# Mutating an antibody Fv against a Ner DNA-binding domain

An arginine projects from a helix at one edge of the binding site on the target, a Ner winged helix-turn-helix DNA-binding domain-containing protein from Rhodobacterales.

Target sequence: MCQTDRYFASHQMLKAELQIRGTSLAQLSRDLGVSAAALTLVGQGKMRSATIEKALAEAAGTTPEQLWPGRDKKGSEMD

Starting antibody Fv: VH: QVQLVQSGAEVKKPGSSVKVSCKASGYTSTILVIHWVRQAPGQGLEWIGYILIDDGNTEYNQKFKDKATITADESTNTAYMELSSLRSEDTAVYYCARFINPYYYWGQGTLVTVSS VL: DIQMTQSPSTLSASVGDRVTITCSASSSISRFHWYQQKPGKAPKLLIYTVSNLASGVPARFSGSGSGTEFTLTISSLQPDDFATYYCHQNYEMPATFGQGTKVEVK

Modelled complex:
């Protein structure tokens, strides 16, 4: 049985972009002083953390909206 | 120039609790992880855990999981650590710290003394 | 958990001496730091990520090592260097510290 994540493709691109830039989720977690599990869960969109989300976006040279498209627009978006 | 300013020294009786604060100031960065480290008198340093100020996510050293509770107030950029069921062995200086490469900043420390 | 073992526990030295402190990790690590601590003060970063000198730290301090063995060297000990030194790993959780090395006047 295959598990599918809403952000699987984006997460794979994040990992690839970090590799291109000479780093990884594991290296970033160490430099931020947080667990590698936390970075992975946030990168997969399975956990929310404004601190880690911003750090991942900055490390990948992008924005949180590009990493997790449409996540913050649902529901109560201002009209 | 991050500054970590901790609350003052505490003298407590066995069986009580104490809450130490750590206020971060000097920067407006949204990346704010606060670690807690203790140092018993004449002893080395022990990592207790961390908190992400903006969302409350924590991680604990298993040794301190039943002793320490780390919380935060995002609106004031303040982390807290509560130590419960205090014993004389909990007497130590408790530091908050920020361990984000290449900056490894420490608060001034808070002495907690547990005695009858 | 990664255990950090410093050696020696206490070191007696004179101004001008070359001082070497070692730290062994129980498994291979790549995120390793050195701190100086004086009585009543918080630890102060000296070396981050094995060999990088922290801002404002004198050039007489240097760090080296890899894998499981790491060294802090003070090339010519100064009066301000009498203190306790700690190694620190944040390669994996829980973060751990060495037990400390006190450098004291001979």
């Amino acid at each position: 049985m295959c598990q599918t994540d809403r952000y699987f493709a984006s997460h794979q691109m994040l990992k690839a972009e970090l590799q291109i830039r000479g780093t990884s989720l594991a290296q970033l977690s160490r430099d931020l002083g947080v667990s590698a599990a936390a970075l992975t869960l946030v990168g997969q969109g399975k956990m929310r953390s404004a601190t880690i989300e911003k750090a991942l976006a900055e490390a990948a040279g992008t924005t949180p909206e590009q990493l997790w498209p449409g996540r913050d627009k649902k529901g109560s978006e201002m009209d | 120039q991050v500054q970590l300013v901790q609350s003052g020294a505490e003298v407590k009786k066995p069986g009580s609790s104490v809450k130490v604060s750590c206020k971060a100031s000097g920067y407006t960065s949204t990346i704010l992880v606060i670690h807690w480290v203790r140092q018993a008198p004449g002893q080395g340093l022990e990592w207790i855990g961390y908190i992400l100020i903006d969302d409350g996510n924590t991680e604990y050293n298993q040794k301190f999981k039943d002793k320490a509770t780390i919380t935060a107030d995002e609106s004031t950029n303040t982390a807290y650590m509560e130590l419960s069921s205090l014993r004389s062995e909990d007497t130590a200086v408790y530091y908050c710290a920020r361990f984000i490469n290449p900056y490894y900043y420490w608060g001034q420390g808070t002495l907690v003394t547990v005695s009858s | 958990d990664i255990q950090m073992t410093q050696s020696p526990s206490t070191l007696s030295a004179s101004v001008g001496d070359r001082v070497t402190i070692t730290c062994s990790a129980s498994s291979s690590i790549s995120r390793f730091h050195w701190y100086q601590q004086k009585p009543g003060k918080a630890p102060k970063l000296l070396i981050y990520t094995v060999s990088n000198l922290a801002s404002g730290v004198p050039a007489r301090f240097s760090g080296s090592g890899s894998g499981t063995e790491f060294t802090l060297t003070i090339s010519s000990l100064q009066p301000d260097d009498f203190a306790t030194y700690y190694c620190h790993q944040n390669y994996e959780m829980p973060a751990t510290f060495g037990q400390g090395t006190k450098v004291e006047v001979k």

All structures and binding effects here are computed, not measured. Numbering is sequential along each chain and follows no antibody scheme.

Initially, the light chain meets that arginine, target Arg30, while the heavy chain covers target Asp31 to Ser35 and much of Met47 to Ala55. Each round mutates the incumbent, the best design so far, and only a predicted improvement replaces it.

## Round 1: heavy-chain Asn101Ser

Asn101 in CDR-H3 rests against target Asp31, and their backbones share a hydrogen bond. The predicted effect of serine on binding, judged against the incumbent, is a large reduction. No reliable pose emerges, but serine may be too small to preserve the packing.

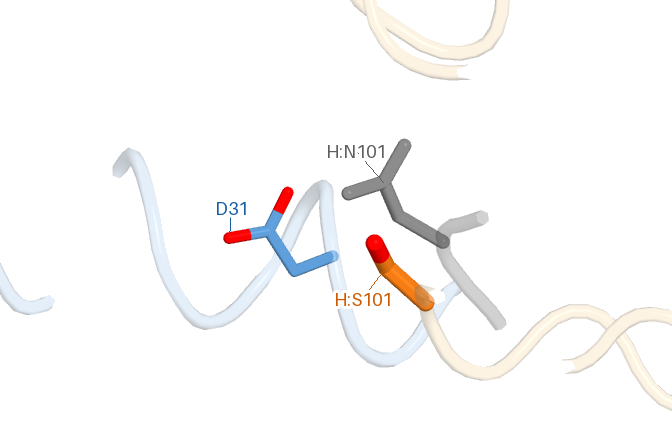
Heavy-chain Asn101Ser near target Asp31, with the old side chain gray, the new one orange and the target blue. Dashes in these pictures mark polar contacts in a single prediction; only those that persist from model to model count as bonds in the text.

## Round 2: heavy-chain Tyr50Trp

Tyr50 in CDR-H2 lies against target Val34 and hydrogen-bonds to the Ser35 backbone. The variant is a much weaker predicted binder than the incumbent. Its placement is uncertain; tryptophan's bulk and lack of a hydroxyl could both matter.

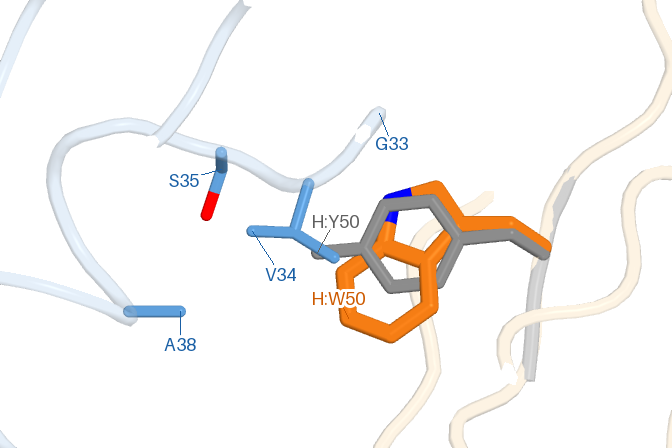
Heavy-chain Tyr50Trp, overlaid on the incumbent's pose, near target Val34 and Ser35.

## Round 3: heavy-chain Ile31Asn

Ile31 in CDR-H1 contacts Thr51 and Ala55 on a target helix. With asparagine, interaction is expected to be strongly disfavoured. The new contacts are unresolved, but an amide probably suits this largely nonpolar patch poorly.

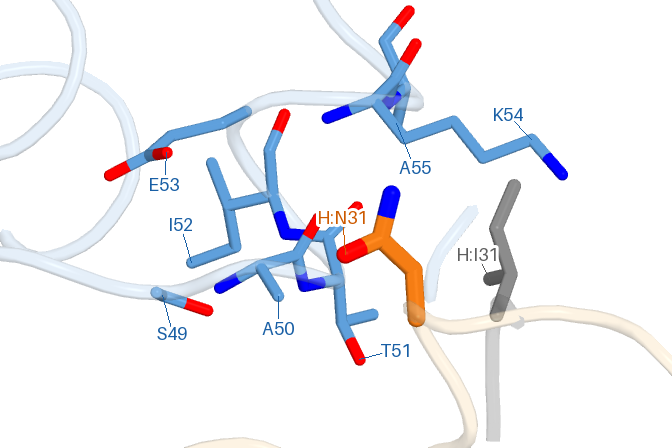
Heavy-chain Ile31Asn, overlaid near target Thr51 and Ala55.

## Round 4: heavy-chain Glu59Gln

Glu59 in CDR-H2 only grazes target Ser35. The computed effect of neutral glutamine is a large reduction in binding. There is no dependable pose, and the marginal original contact does not explain the loss.

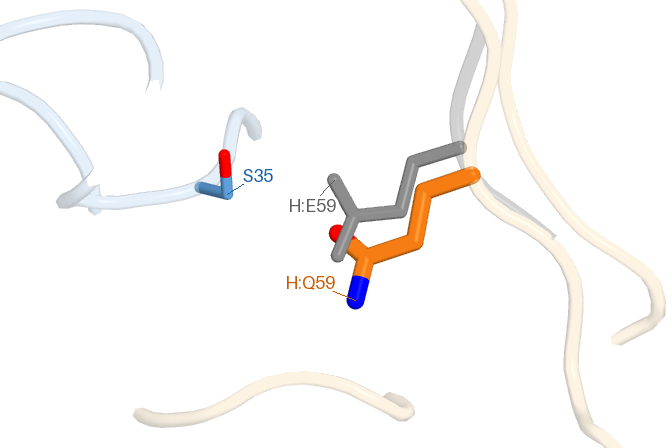
Heavy-chain Glu59Gln, overlaid near target Ser35.

## Round 5: heavy-chain Asn101Val

Valine replaces the asparagine that packs and bonds with target Asp31. Set against the incumbent, the variant is a weaker predicted binder. It cannot be placed reliably, though a branched, nonpolar side chain plausibly makes a poor neighbour for aspartate.

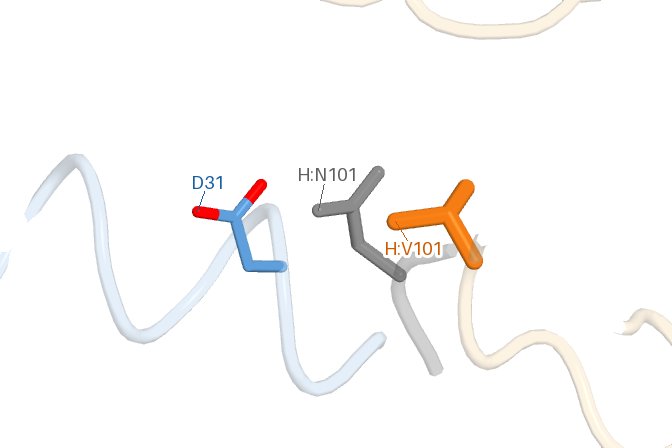
Heavy-chain Asn101Val, overlaid near target Asp31.

## Round 6: light-chain Tyr91Lys

Tyr91 in CDR-L3 packs against target Arg30 and hydrogen-bonds to it through its own backbone. With lysine, interaction is predicted to be strongly disfavoured. The geometry is uncertain, but a positive charge in place of the ring may repel the arginine.

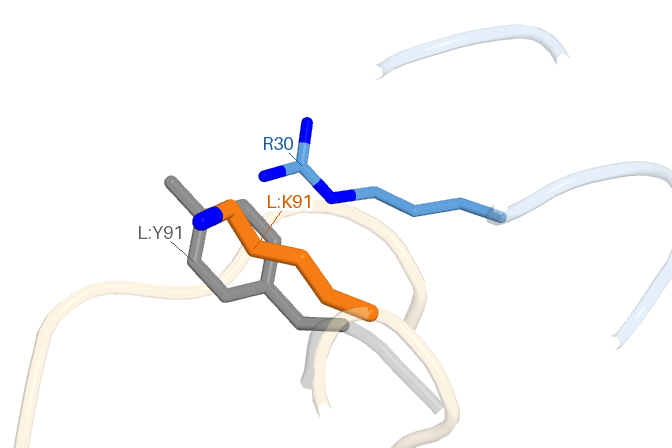
Light-chain Tyr91Lys, overlaid near target Arg30.

## Round 7: heavy-chain Asp54Ser

Asp54 in CDR-H2 hydrogen-bonds to the side chain and backbone of target Thr51. The modelled effect of serine is a large reduction in binding. No trustworthy pose results; serine may be too short to keep the bonds made in this incumbent.

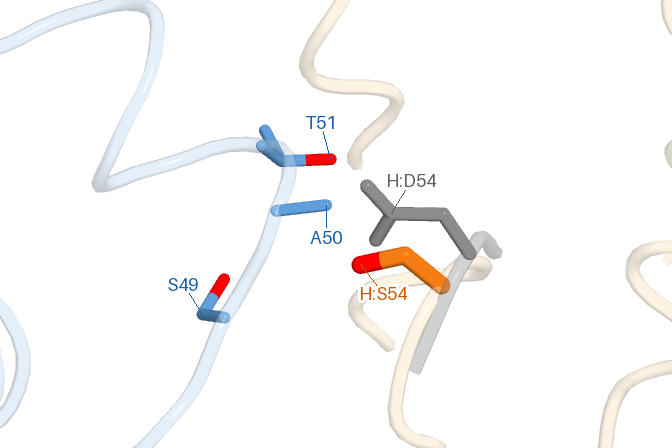
Heavy-chain Asp54Ser, overlaid near target Thr51.

## Round 8: light-chain Met93His

Met93 in CDR-L3 rests on target Val34 and Ser35. The histidine variant is computed to be a much weaker binder. Its contacts are undetermined, but a rigid, polar ring may follow this target loop less well than flexible methionine.

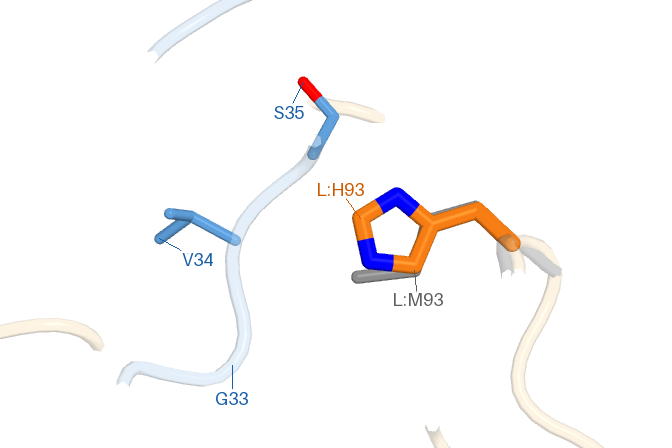
Light-chain Met93His, overlaid near target Val34 and Ser35.

## Round 9: heavy-chain Leu52Gln

Leu52 in CDR-H2 sits against target Thr51 and Ile52. With glutamine, interaction is expected to be disfavoured. Poorer hydrophobic packing is a likely cause, although no reliable pose confirms it.

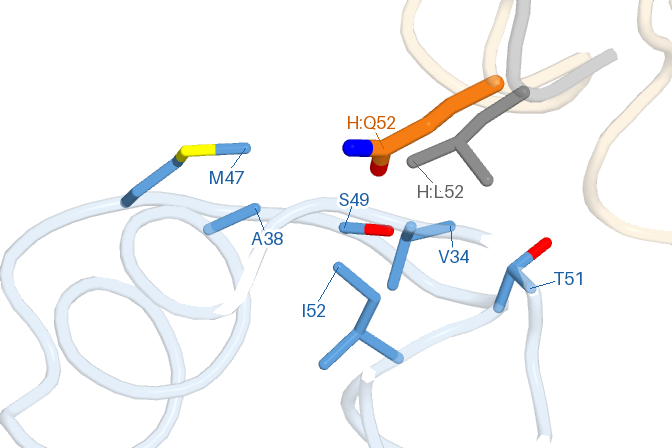
Heavy-chain Leu52Gln, overlaid near target Thr51 and Ile52.

## Round 10: heavy-chain Ile31Trp

Tryptophan replaces the isoleucine touching target Thr51 and Ala55. The predicted effect on binding is a large reduction. The complex is poorly defined, but the indole may be too large to fit against the helix.

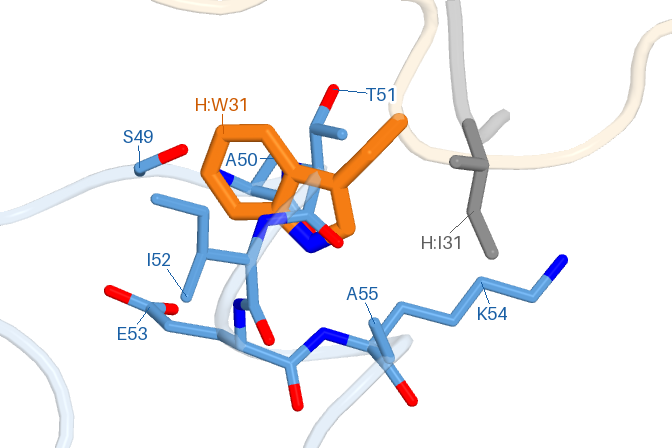
Heavy-chain Ile31Trp, overlaid near target Thr51 and Ala55.

## Round 11: light-chain Arg31Ser

Arg31 in CDR-L1 contacts target Arg30 and forms a salt bridge with target Asp31. The serine variant is a stronger predicted binder and becomes the incumbent. Serine keeps the Arg30 contact but loses the bridge, while heavy-chain Asn101 gains a hydrogen bond to target Asp31. Relieving repulsion between the arginines and freeing the aspartate may outweigh the lost ion pair.

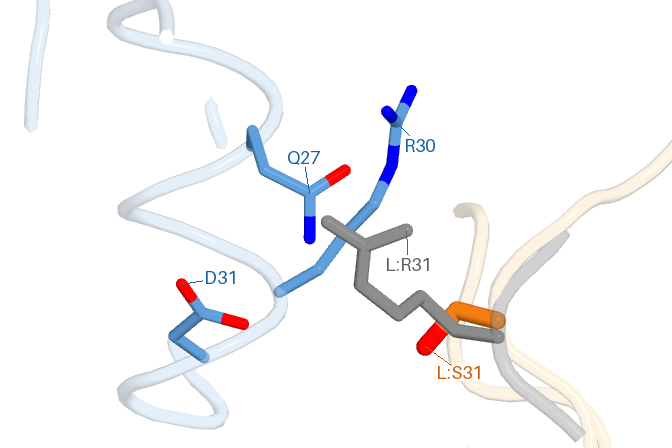
Light-chain Arg31Ser near target Arg30 and Asp31.

## Round 12: heavy-chain Ile100Asn

Ile100 in CDR-H3 now only brushes target Asp31 and Leu32. With asparagine, interaction is predicted to be favoured, and the mutation is kept. Asn100 hydrogen-bonds to the Asp31 backbone and packs against Leu32, while heavy-chain Asp55 gains a bond to target Thr51. An amide probably uses this accessible backbone better than a loosely packed hydrocarbon.

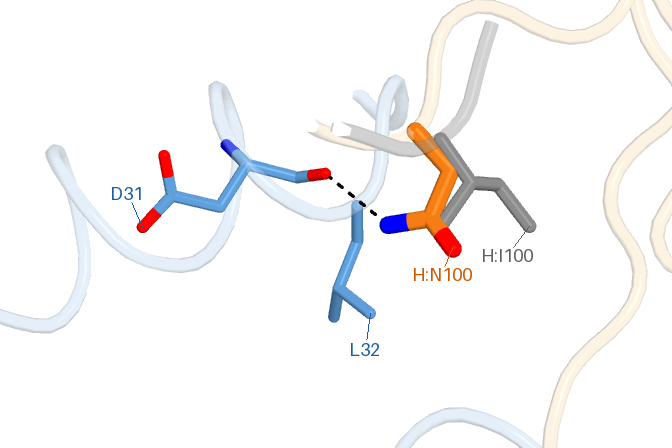
Heavy-chain Ile100Asn near target Asp31 and Leu32.

## Round 13: heavy-chain Asn57Thr

Asn57 in CDR-H2 touches target Met47 and hydrogen-bonds to the Arg48 backbone. The computed effect of threonine is a large reduction in binding. Thr57 bonds to target Ser49 instead, heavy-chain Ile31 leaves target Ala55, and heavy-chain Asn101 trades its bonds with target Asp31 for backbone bonding to Arg30. The interface appears to shift, and new bonds between light-chain Ser30 and target Arg30 seem not to compensate.

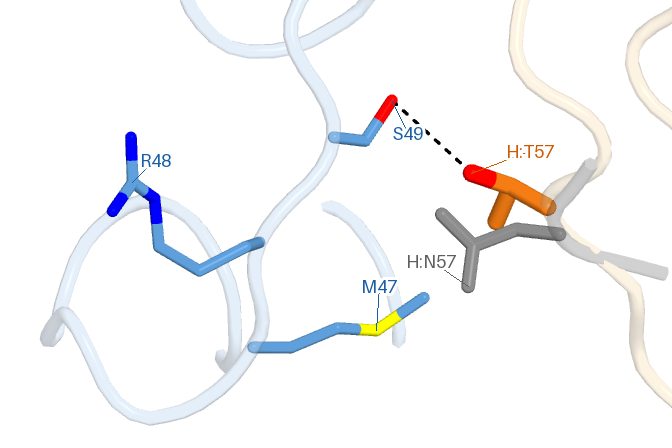
Heavy-chain Asn57Thr near target Met47, Arg48 and Ser49.

## Round 14: heavy-chain Asp54Lys

In the current incumbent, Asp54 scarcely reaches target Thr51. The lysine variant is modelled as a stronger binder and is carried forward. Lysine's contact is equally faint, so contacts do not explain the gain. Unlike serine in round 7, it replaces an aspartate whose hydrogen bonds are already gone, which may make substitution easier.

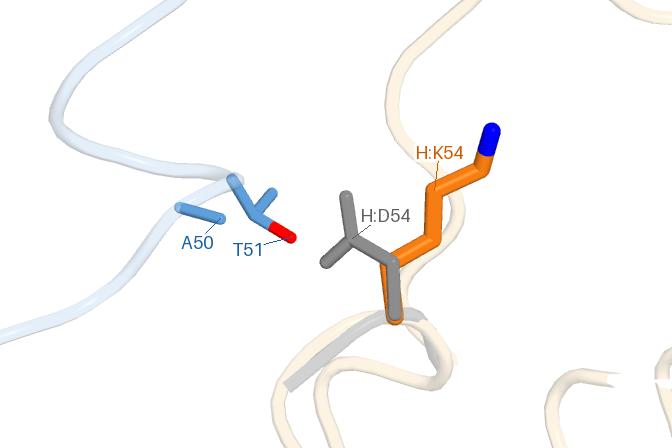
Heavy-chain Asp54Lys near target Ala50 and Thr51.

## Round 15: heavy-chain Ile31Phe

Ile31 now nestles against target Leu32, Thr51 and Ala55. With phenylalanine, interaction is expected to be disfavoured. The ring touches the same residues, but light-chain Tyr91 loses a hydrogen bond to target Arg30, suggesting that the extra bulk nudges the Fv.

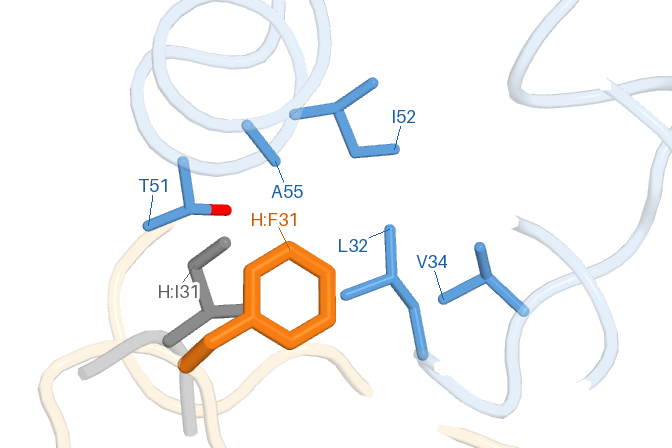
Heavy-chain Ile31Phe near target Leu32, Thr51 and Ala55.

## Round 16: light-chain Met93Trp

Met93 still covers target Val34 and Ser35. The predicted effect of tryptophan is a reduction in binding. Local packing survives, but light-chain Asn90 and the Tyr91 backbone lose hydrogen bonds to target Arg30, and heavy-chain Asn101 stops packing against target Asp31. The rigid ring probably displaces its neighbours.

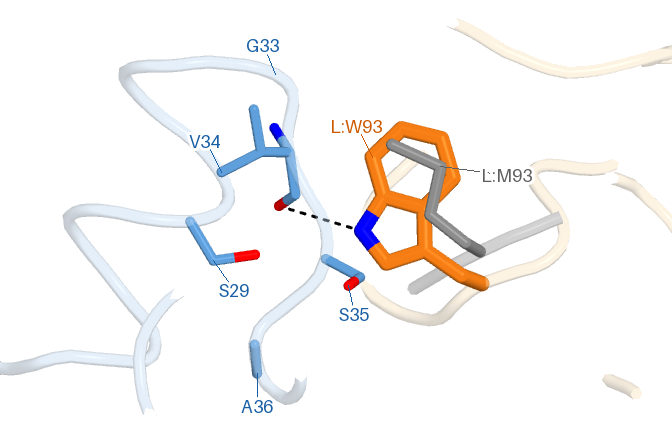
Light-chain Met93Trp near target Val34 and Ser35.

## Round 17: light-chain Tyr91Trp

Tyr91 lies against target Arg30, now hydrogen-bonding through both backbone and side chain. The tryptophan variant is a much weaker predicted binder. Trp91 contacts target Ala26 instead, light-chain Asn90 loses its bond to Arg30, and heavy-chain Asn101 switches its backbone bond from target Asp31 to Arg30. An aromatic ring alone seems insufficient here.

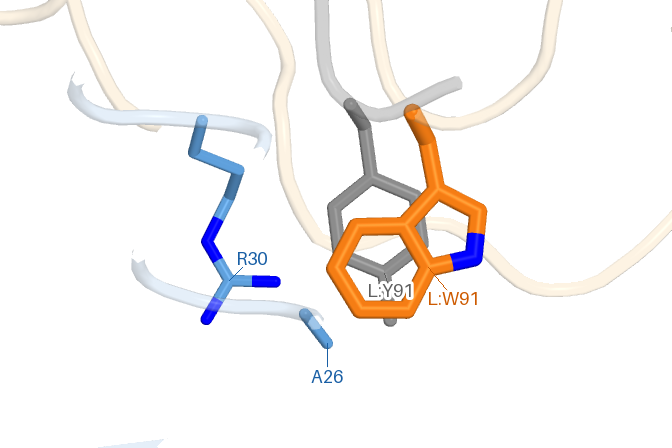
Light-chain Tyr91Trp near target Ala26 and Arg30.

## Round 18: heavy-chain Asn101Ser

Asn101 now adds a side-chain hydrogen bond to its packing and backbone bond with target Asp31. With serine, interaction is predicted to be strongly disfavoured, as in round 1. Ser101 moves to target Arg30, which gains bonds to light-chain Ser30 but loses those to light-chain Asn90 and the Tyr91 backbone. Heavy-chain Ile31 also leaves target Ala55. Asparagine apparently helps keep the interface aligned.

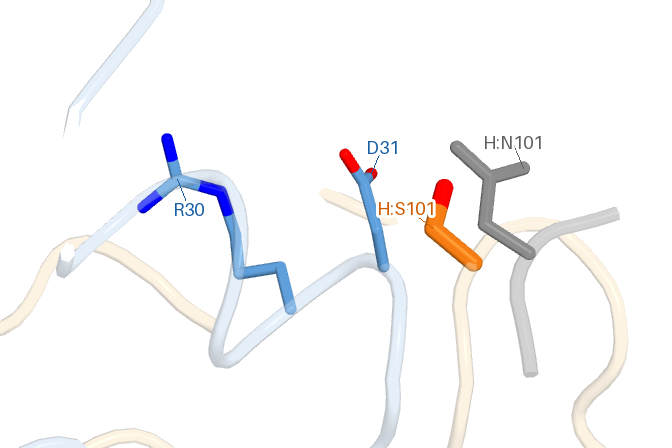
Heavy-chain Asn101Ser near target Arg30 and Asp31.

## Light-chain Arg31Ser + heavy-chain Ile100Asn + heavy-chain Asp54Lys

The best design combines these mutations. It is predicted to bind far better than the starting Fv, with moderate confidence in its modelled interface.

Final sequence: VH: QVQLVQSGAEVKKPGSSVKVSCKASGYTSTILVIHWVRQAPGQGLEWIGYILIKDGNTEYNQKFKDKATITADESTNTAYMELSSLRSEDTAVYYCARFNNPYYYWGQGTLVTVSS VL: DIQMTQSPSTLSASVGDRVTITCSASSSISSFHWYQQKPGKAPKLLIYTVSNLASGVPARFSGSGSGTEFTLTISSLQPDDFATYYCHQNYEMPATFGQGTKVEVK

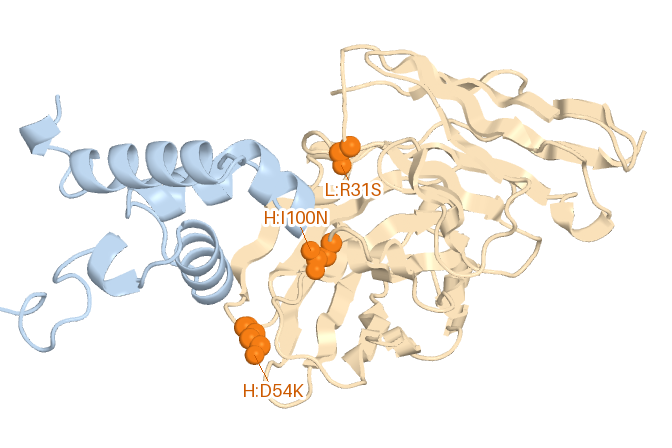
The final complex, with the target pale blue, the Fv pale orange and the mutated side chains as orange spheres.

## What the target wants from a binder

Around target Arg30 and Asp31, the predictions favour neutral, polar side chains: light-chain Tyr91 and a small Ser31, with heavy-chain Asn100 and Asn101. On the nonpolar surface around target Val34, Ile52 and Ala55, they favour medium-sized hydrophobic residues (heavy-chain Ile31 and Leu52, light-chain Met93) alongside heavy-chain Tyr50.

They also favour keeping heavy-chain Asn57 at the target Arg48 backbone, and heavy-chain Glu59, which hydrogen-bonds to target Ser35 in the final model. Heavy-chain Lys54 is preferred in the later background for unclear reasons. Heavy-chain Val33, His35 and Asp55 and light-chain Asn90 also form the interface, but remain untested.

The predictions argue against larger rings or polar replacements at the hydrophobic positions, positive charge beside target Arg30, and shorter side chains at heavy-chain 57 and 101. A mutation that keeps its own contacts can still lower predicted binding, apparently by disturbing hydrogen bonds elsewhere.